# Minibinder design against an Actinomycetes cobalamin biosynthesis protein

The target is a cobalamin biosynthesis protein from Actinomycetes.

Target sequence: MHTIHPVAGRPRLLLVAHGTRSSAGRRELGRVLVETRRRLGDVDCRLAWVDVQAPGPDRILADAVPTVVVPAFLARGYHVTEDVEGACDRAPGPVALAPHVGGEPEIVRALVQRLAEAGAVGAFGSDAVVLGAAGSRDESSQAETRALASALERVLGVPVSAGFASAAAPAVADAIAGFRERGHRRVAVATHLLAPGFFADRLAAAGADATSRPLGANPEIVDLIVRLYRENSAGLTASPNREFSTR

Starting binder sequence: MRKLSDKEIDKIALKLLKKAGFKDLENFFVFFKNDDGFELEGAILVGDIPEDKYDEEDDKVEAPIEKEYIAHIYKNGKLVKEKKVKLEDLLK

This is the structural model for those sequences.
């Protein structure tokens, strides 16, 4: 049973990311938060982490402030589901959990923009692309990545296939080699990661002719987070006063 | 010019926040830019400096530590203060 609380003003945004030992990765998530706050204005915007570092989402949600939680994960996984959903279920105040930032149309556009930056699009660009992901033993996560590769292929007009840095087949290097065996001369990796770090380094070292930067604070990524916040804030802003206002 | 690790940059930012009188050191981000347009890409603090949470092989950034920078201090994604600093003063 759910009771809708009156909410005066706009709920807080909580962006939840994977903890990382990479300072470059932490800085990039900071930029994402800053740019998102700039777009949203007076919305309180916080960053929390699952694994590795503090603060976790439980700490932020403990104050019972109405919150839209946006997971900043590009691939759905068992760890993400349990950690973020659990924190939302335990929260003492109203919470709306948005879908994770993966597989959305903004992601395809961000991937194209990052490939263009790497010189991989156009007449002198790549004639095949590996969509490089961290990897997961979760088959639905693998399927999501392969569907995204198909969506990217439709936009780019060149073959695109998934390749993984760990935990799933094919490895990025094998996917690159497969394209070369089929006669493709210029093979790029599209980096399907939000931030720099261990997996981004492994994708960059895989031997492609070009490797795009992580998505980071790309305007499409910020647009996606803002859209998810807005789409999921409506249930937290419902108010009985709106039905009976006497002004 | 000095080569600065990511850990050193985060420590510079932490020292600045403490000197500026901030007590709740969660969810701060600090970006430095000097008058010549040189930008030190952000020093990001999400709580205390986690001494064991840095890659030992992090690239170092060469920065002119004796020049004046403007530090753009963000709390919870909002710009809360701009402060003129020299990085060399924060390295001591």
């Amino acid at each position: 049973m759910h009771t809708i609380h009156p909410v005066a003003g706009r709920p807080r945004l909580l962006l939840v990311a994977h903890g990382t030992r990479s300072s470059a990765g932490r800085r990039e998530l900071g930029r994402v938060l800053v740019e998102t706050r700039r777009r949203l204005g007076d919305v309180d915007c916080r960053l929390a982490w699952v694994d590795v570092q503090a603060p976790g989402p439980d700490r932020i949600l403990a104050d019972a402030v109405p919150t839209v939680v946006v997971p900043a994960f590009l691939a759905r996984g068992y760890h993400v589901t349990e950690d973020v959903e659990g924190a939302c279920d335990r929260a003492p105040g109203p919470v709306a959990l948005a879908p994770h930032v993966g597989g959305e149309p903004e992601i395809v556009r961000a991937l194209v923009q990052r490939l263009a930056e790497a010189g991989a699009v156009g007449a002198f660009g790549s004639d095949a692309v590996v969509l490089g992901a961290a990897g997961s033993r979760d088959e639905s996560s693998q399927a999501e990545t392969r569907a995204l590769a198909s969506a990217l292929e439709r936009v780019l007009g060149v073959p695109v296939s998934a390749g993984f840095a760990s935990a799933a087949a094919p490895a990025v290097a094998d996917a690159i080699a497969g394209f070369r065996e089929r006669g493709h001369r210029r093979v790029a990796v599209a980096t399907h990661l939000l931030a720099p770090g261990f997996f981004a380094d492994r994708l960059a070292a895989a031997g492609a002719d070009a490797t795009s930067r992580p998505l980071g604070a790309n305007p499409e990524i910020v647009d996606l987070i803002v859209r998810l916040y807005r789409e999921n804030s409506a249930g937290l802003t419902a108010s009985p006063n709106r039905e009976f206002s006497t002004r | 010019m000095r080569k600065l690790s990511d850990k050193e940059i985060d420590k510079i930012a932490l020292k600045l926040l403490k000197k500026a009188g901030f007590k709740d050191l969660e969810n701060f981000f600090v970006f430095f830019k000097n008058d010549d347009g040189f930008e030190l890409e952000g020093a990001i603090l999400v709580g205390d400096i986690p001494e064991d949470k840095y890659d030992e092989e992090d690239d170092k950034v060469e920065a002119p530590i004796e020049k004046e920078y403007i530090a753009h201090i963000y709390k919870n994604g909002k710009l809360v203060k701009e402060k003129k600093v020299k990085l060399e003063d924060l390295l001591k």

All structures and effects on binding described here are computed, not measured, and reflect a model's assessment of each predicted interface.

Design 1. F29P is expected to hurt binding. In the starting binder, Phe29 sits in strand 2 and rests against target Gly30 and Leu47; with proline there, the model cannot place the binder reliably. Proline removes both the aromatic ring and a backbone NH, so it may cost packing and distort the strand. The starting binder remains the incumbent.

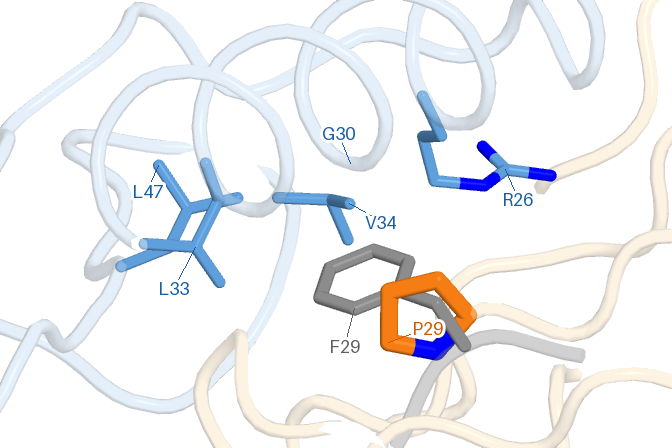
F29P beside target Arg26, Gly30, Leu33, Val34 and Leu47, with the old side chain gray, the new one orange and target residues blue. In every panel, a dashed line is a polar contact in that particular model; the text goes by what most predictions agree on, which may be fewer bonds.

Design 2. D52I is expected to help, and it becomes the incumbent. The binder's loop residue Asp52 makes a backbone hydrogen bond to target Arg21, whereas Ile52 only grazes target Arg26. Binder Lys53 gains packing on Arg21, but hydrogen bonds to target Val52 and Arg38 disappear, as does packing on Ser23. These contacts do not explain the gain.

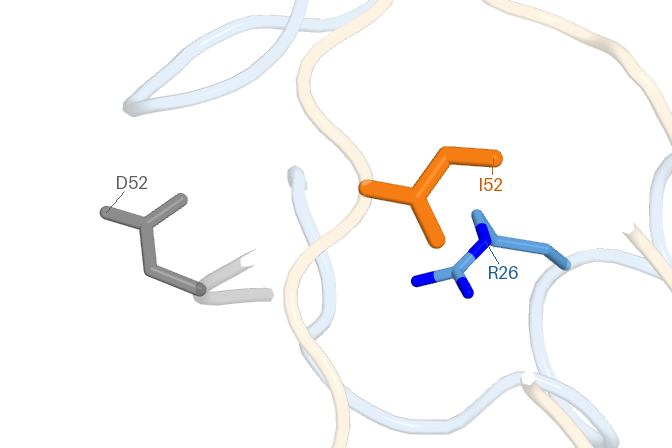
D52I near target Arg26, with the old binder laid onto the new pose.

Design 3. Together, D24Q, E41K, L45I and K78Y are expected to hurt badly, and none is kept. No dependable complex emerges. In the incumbent, Glu41 in strand 3 forms a salt bridge with target Arg31, loop residue Leu45 lies against target Arg26 and Trp49, and Lys78 in strand 6 meets target Arg37; Asp24 has no lasting contact. A lysine facing Arg31 plausibly turns attraction into repulsion, but the four effects cannot be separated.

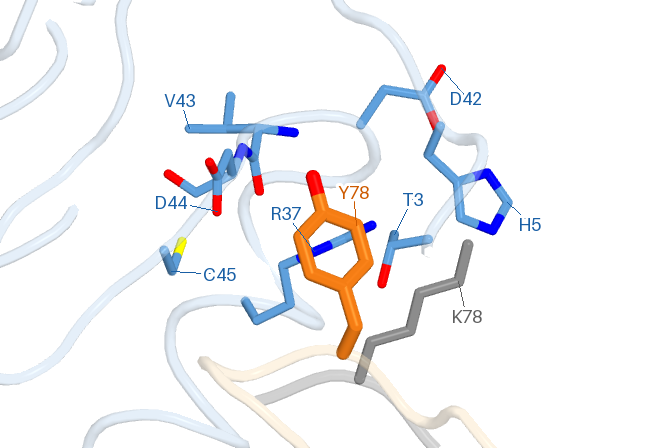
K78Y with nearby target residues, including Arg37, Val43, Asp44 and Cys45.

Design 4. The combination of D36E, P50D, K53L and D55P is expected to help, and all four loop mutations carry forward. Where binder Lys53 touches only target Arg21, Leu53 also reaches Val52 and Gln53 and makes backbone hydrogen bonds to the target's Arg26 and Gln53. Binder positions 36 and 50 stay off the interface, and position 55 skims Arg21 before and after. Removing a positive charge beside arginines may let the loop settle closer, though no mutation is tested alone.

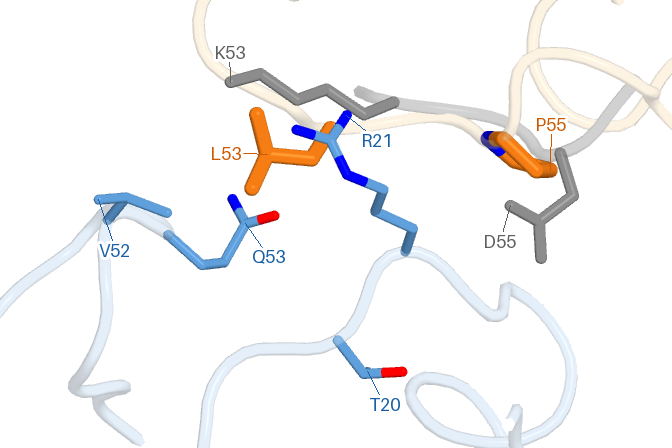
K53L and D55P beside target Thr20, Arg21, Val52 and Gln53.

Design 5. A43W is expected to hurt, so the incumbent stands. Binder Ala43, in strand 3, has no persistent contact, while the tryptophan spreads over target Arg26, Leu29, Gly30, Leu47 and Trp49. Meanwhile binder Phe29, Leu45 and Glu26 lose their packing on target Leu47, Arg26 and Pro55, respectively. The large ring seems to win its contacts by displacing its neighbours.

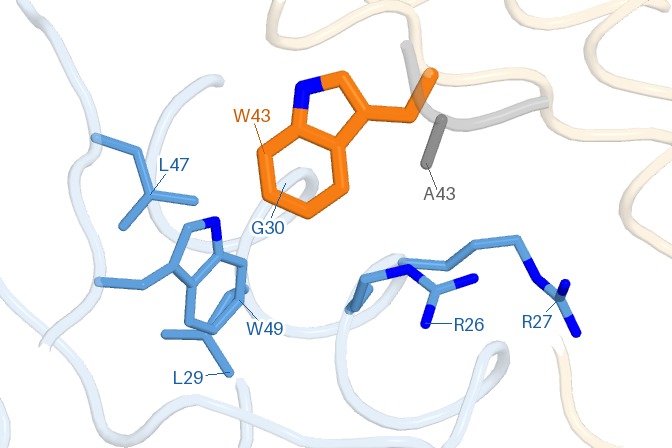
A43W among target Arg26, Arg27, Leu29, Gly30, Leu47 and Trp49.

Design 6. Y54P is expected to hurt severely and is dropped. The incumbent's Tyr54 hydrogen-bonds to target Arg21 through its backbone, and the proline variant has no well-defined position on the target. Proline's restricted geometry and missing NH probably disrupt the loop shape that this bond needs.

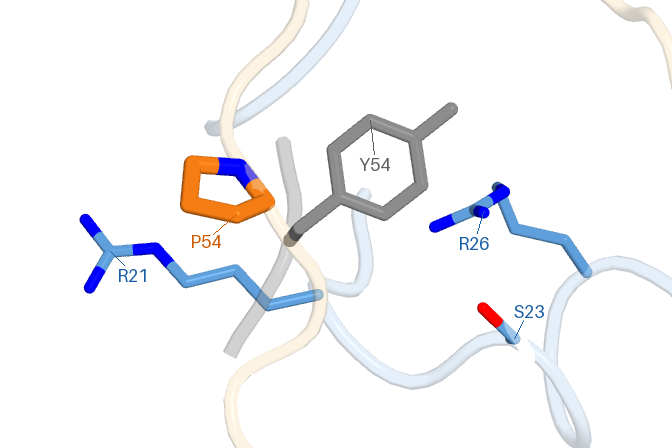
Y54P near target Arg21, Ser23 and Arg26.

Design 7. The mutation K78D is expected to hurt, leaving the incumbent unchanged. Binder Lys78 holds a positive charge close to target Arg37, and aspartate removes that repulsion while still touching the arginine. Elsewhere, contacts form with target Arg46 and Arg59, while others with Arg26, Gln53 and Pro55 are lost. Local charge does not explain the outcome; the wider rearrangement might.

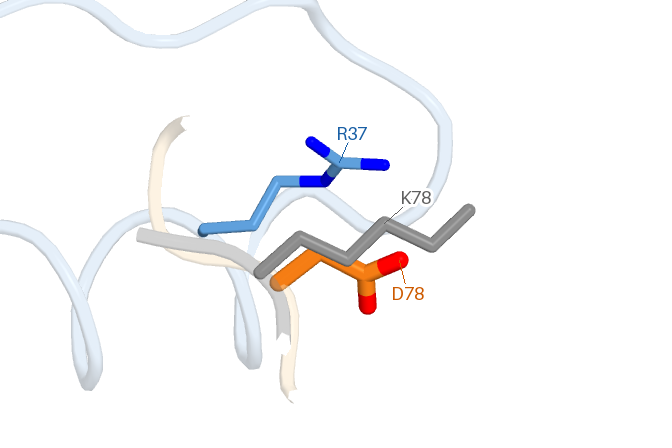
K78D next to target Arg37.

Design 8. G42A is expected to help and gives a new incumbent. In binder strand 3, Gly42 has no stable contact, and alanine merely brushes target Arg27. Farther away, binder Glu26 gains a salt bridge to target Arg46, and binder Asn27 leans on that arginine and hydrogen-bonds to the backbone of target Cys45. Some packing on target Arg26, Leu47 and Pro55 is lost. The benefit may be indirect, with alanine stiffening the strand while adding little bulk.

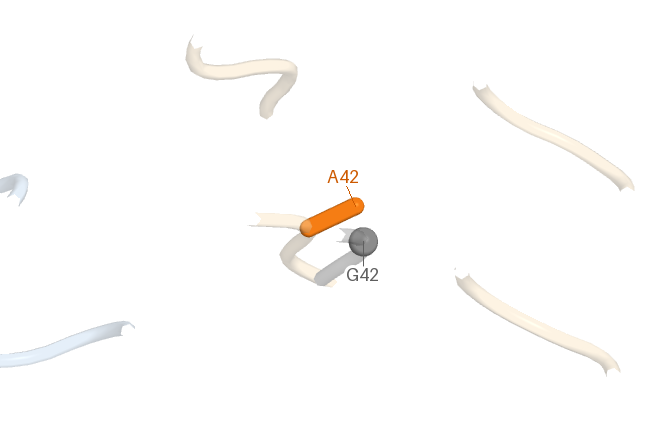
G42A, with no target residue close enough to be drawn.

Design 9. Pairing A43D with L45V is expected to hurt greatly, and both are discarded. The incumbent's Ala43 now rests on target Arg26, and its Leu45 covers target Leu47, Trp49 and Pro55. After the mutations, the binder's placement is uncertain. Valine may be too short for this hydrophobic patch, and aspartate may be costly to bury beside it despite the nearby arginine. Either could be responsible.

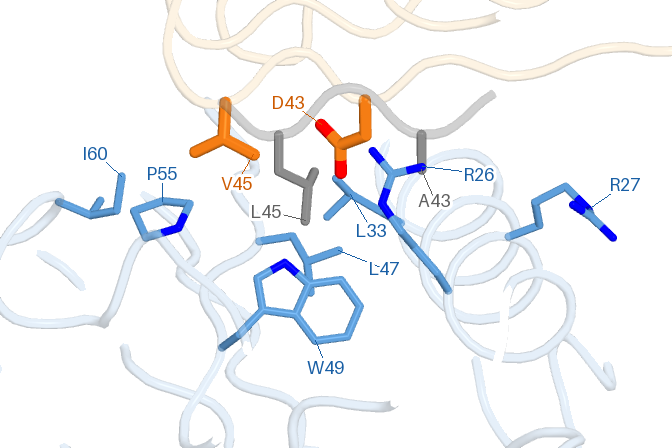
L45V and A43D with target residues including Arg26, Leu47, Trp49 and Pro55.

Design 10. E51F, L53K, Y54P and N76D are together expected to hurt a great deal, and the incumbent stays. The binder shifts, and its positions 51, 53 and 54 lose their hold, including a salt bridge to target Arg59 and backbone hydrogen bonds to target Arg21, Arg26 and Gln53. In another binder loop, Asp76 gains a salt bridge to target Arg46, but sits near the like charge of target Asp44 and lacks Asn76's backbone pairing with target Cys45. Y54P, very damaging alone in design 6, could be enough to account for this.

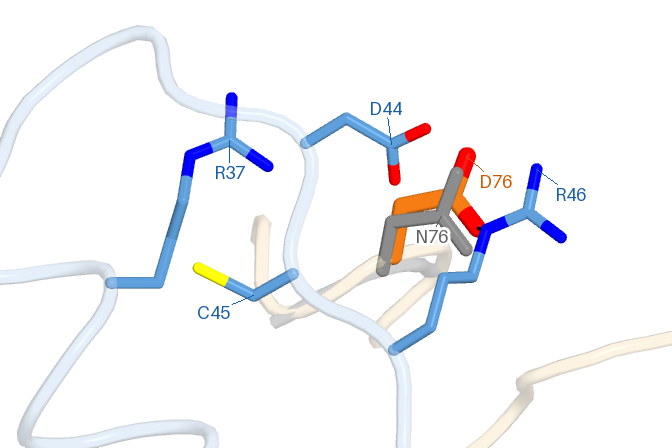
N76D beside target Arg37, Asp44, Cys45 and Arg46.

Design 11. P55D with K78G is expected to help, and both enter the incumbent. Returning binder position 55 to aspartate keeps its packing on target Arg21 and adds a hydrogen bond between their backbones, plausibly because the NH is available again. Binder Gly78 hardly reaches target Arg37 and carries no charge to repel it. Binder Asp6 loses a hydrogen bond to target Ser23. Credit cannot be assigned, although design 7 shows that removing the lysine does not guarantee a gain.

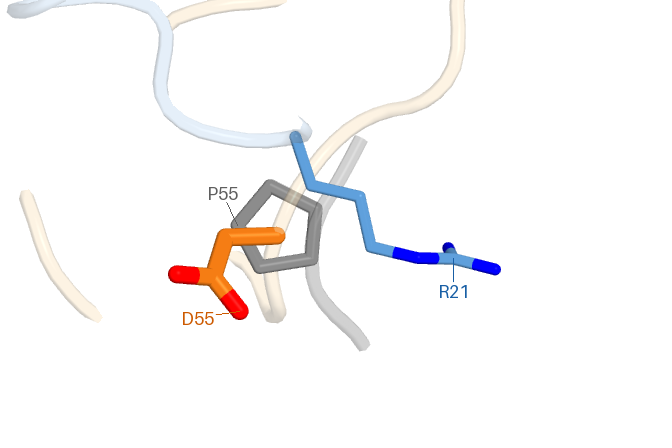
P55D next to target Arg21.

Design 12. E51Q and N76Y are expected to hurt as a pair and are not retained. Binder Gln51 gives up the salt bridge to target Arg59 for glancing contact with target Gln53 and Ala54. Binder Tyr76 keeps the backbone hydrogen bond to target Arg37, but trades Asp44 packing for Arg46 and loses the Cys45 backbone pairing. Binder Asn27 also lets go of Cys45. Losing either the charge pair or the bonds along this target strand could explain the decline.

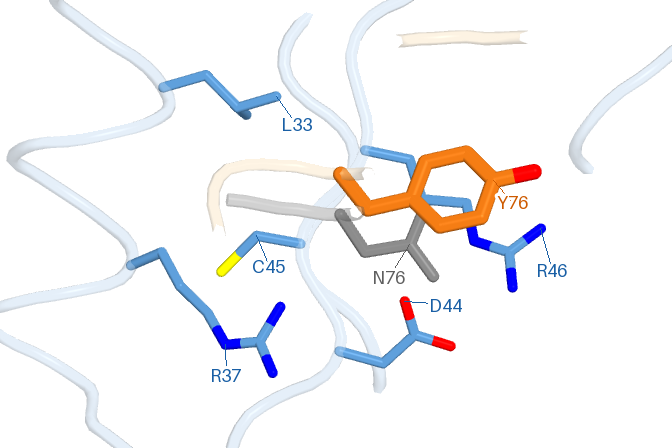
N76Y among target Leu33, Arg37, Asp44, Cys45 and Arg46.

Design 13. The set F31M, L45S, I52G and G77D is expected to hurt sharply, so the incumbent holds. The model finds no convincing arrangement. In the incumbent, Phe31 in strand 2 and the loop residues Ile52 and Gly77 make only faint contacts, whereas Leu45 sits on target Leu47, Trp49 and Pro55. Small, polar serine probably leaves that patch uncovered, and aspartate at 77 may crowd target Leu33 and Val34, but neither cause is isolated.

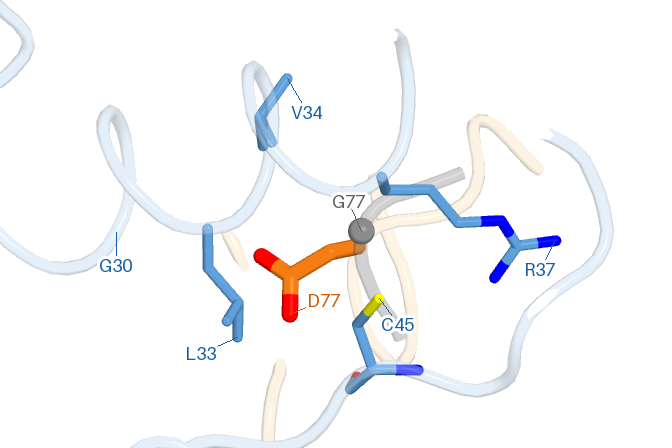
G77D near target Gly30, Leu33, Val34, Arg37 and Cys45.

Design 14. Combining E26R and A42F is expected to hurt substantially, and neither carries forward. Binder loop residue Glu26 forms a salt bridge with target Arg59, while arginine there finds no lasting partner, consistent with charge repulsion. Binder Phe42 only skims target Arg27, as alanine does, so its bulk adds little contact. Binder Leu45 also loses target Pro55, and binder Leu53 its hydrogen bond to target Gln53. Both mutations may contribute.

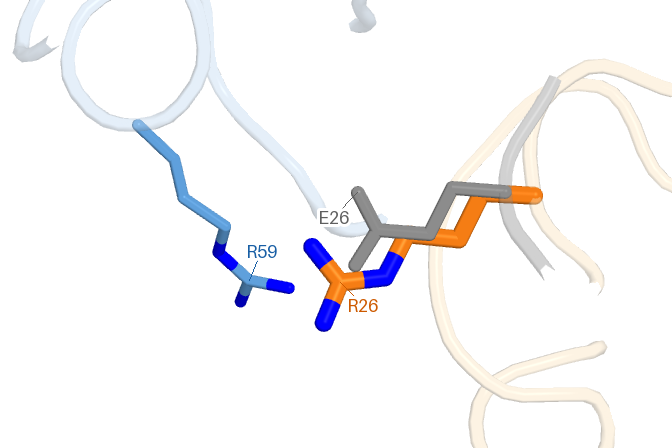
E26R with target Arg59.

Design 15. F29V plus L45I is expected to help, and this design takes over as the incumbent. Binder Val29 keeps target Gly30 and exchanges Leu33 for Val34, while binder Ile45 preserves the contacts with target Leu47, Trp49 and Pro55. Binder Glu41 and Ala43 gain packing on target Arg31 and Arg27, respectively, and binder Glu51 adds a backbone hydrogen bond to target Gln53, although binder Val46 leaves Pro55. The two beta-branched side chains may jointly seat the binder more snugly. This also suggests that L45I was not the main problem in design 3.

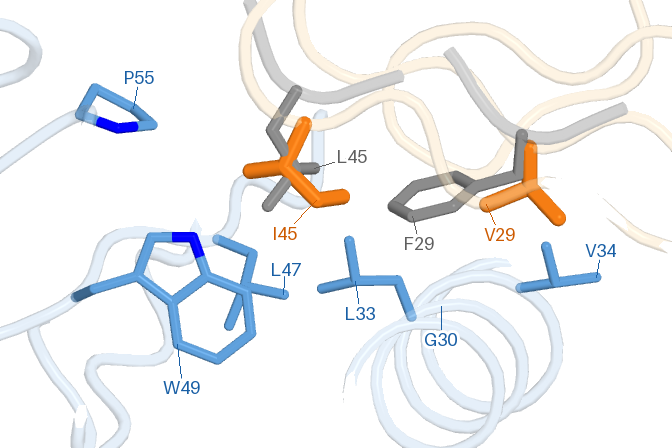
L45I and F29V with target Gly30, Leu33, Val34, Leu47, Trp49 and Pro55.

Design 16. N27E with G78Y is expected to hurt heavily, and the incumbent is kept. Binder Asn27, in strand 2, hydrogen-bonds to the backbone of target Cys45 and Leu47 and rests on Arg46, while binder Gly78 scarcely meets target Arg37. The variant cannot be positioned with confidence. Glutamate is longer than asparagine and lacks its amide hydrogen-bond donor, which may break the attachment to that strand. Tyrosine's bulk at 78 could also matter.

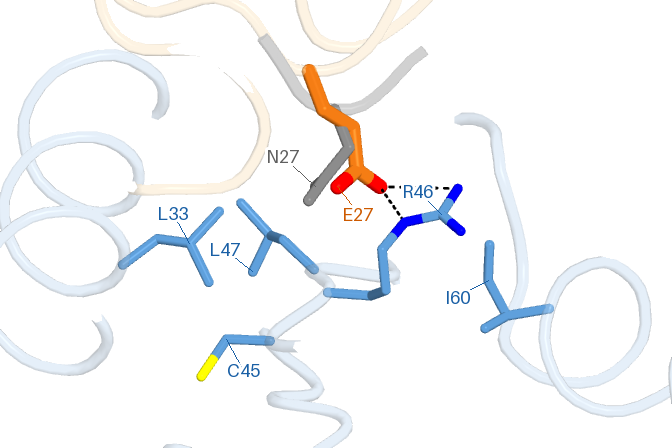
N27E near target Leu33, Cys45, Arg46, Leu47 and Ile60.

Design 15 is the best overall. It has a confidently modelled interface and is predicted to bind far better than the starting binder, from which it differs by F29V, D36E, G42A, L45I, P50D, D52I, K53L and K78G.

Final binder sequence: MRKLSDKEIDKIALKLLKKAGFKDLENFVVFFKNDEGFELEAAIIVGDIDEILYDEEDDKVEAPIEKEYIAHIYKNGGLVKEKKVKLEDLLK

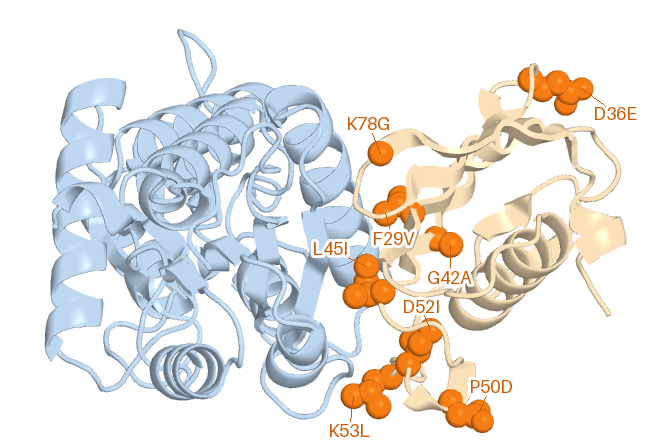
The final complex, with the target pale blue, the binder pale orange and the side chains that differ from the start as orange spheres.

On this target, the predictions favor a compact hydrophobic centre surrounded by acidic side chains. Binder position 45 suits isoleucine or leucine over target Leu47, Trp49 and Pro55, accompanied by valine at 29 against target Gly30 and Val34 and alanines at binder positions 42 and 43. Around them, binder Asp6 pairs with target Arg27, Glu41 with Arg31, Glu26 with Arg46 and Arg59, and Glu51 with Arg59.

The predictions also favor hydrogen bonds involving the backbone. Binder asparagines at 27 and 76 hold the target strand around Cys45, and binder residues 53 to 55, with an uncharged leucine at 53, hold target Arg21, Arg26 and Gln53. Single mutations argue against proline at binder positions 29 and 54, tryptophan at 43 and aspartate at 78. With less certainty, combined mutations argue against positive charge at 26 or 41, a shorter or polar side chain at 45, tyrosine at 78, and replacing Glu51 or either asparagine.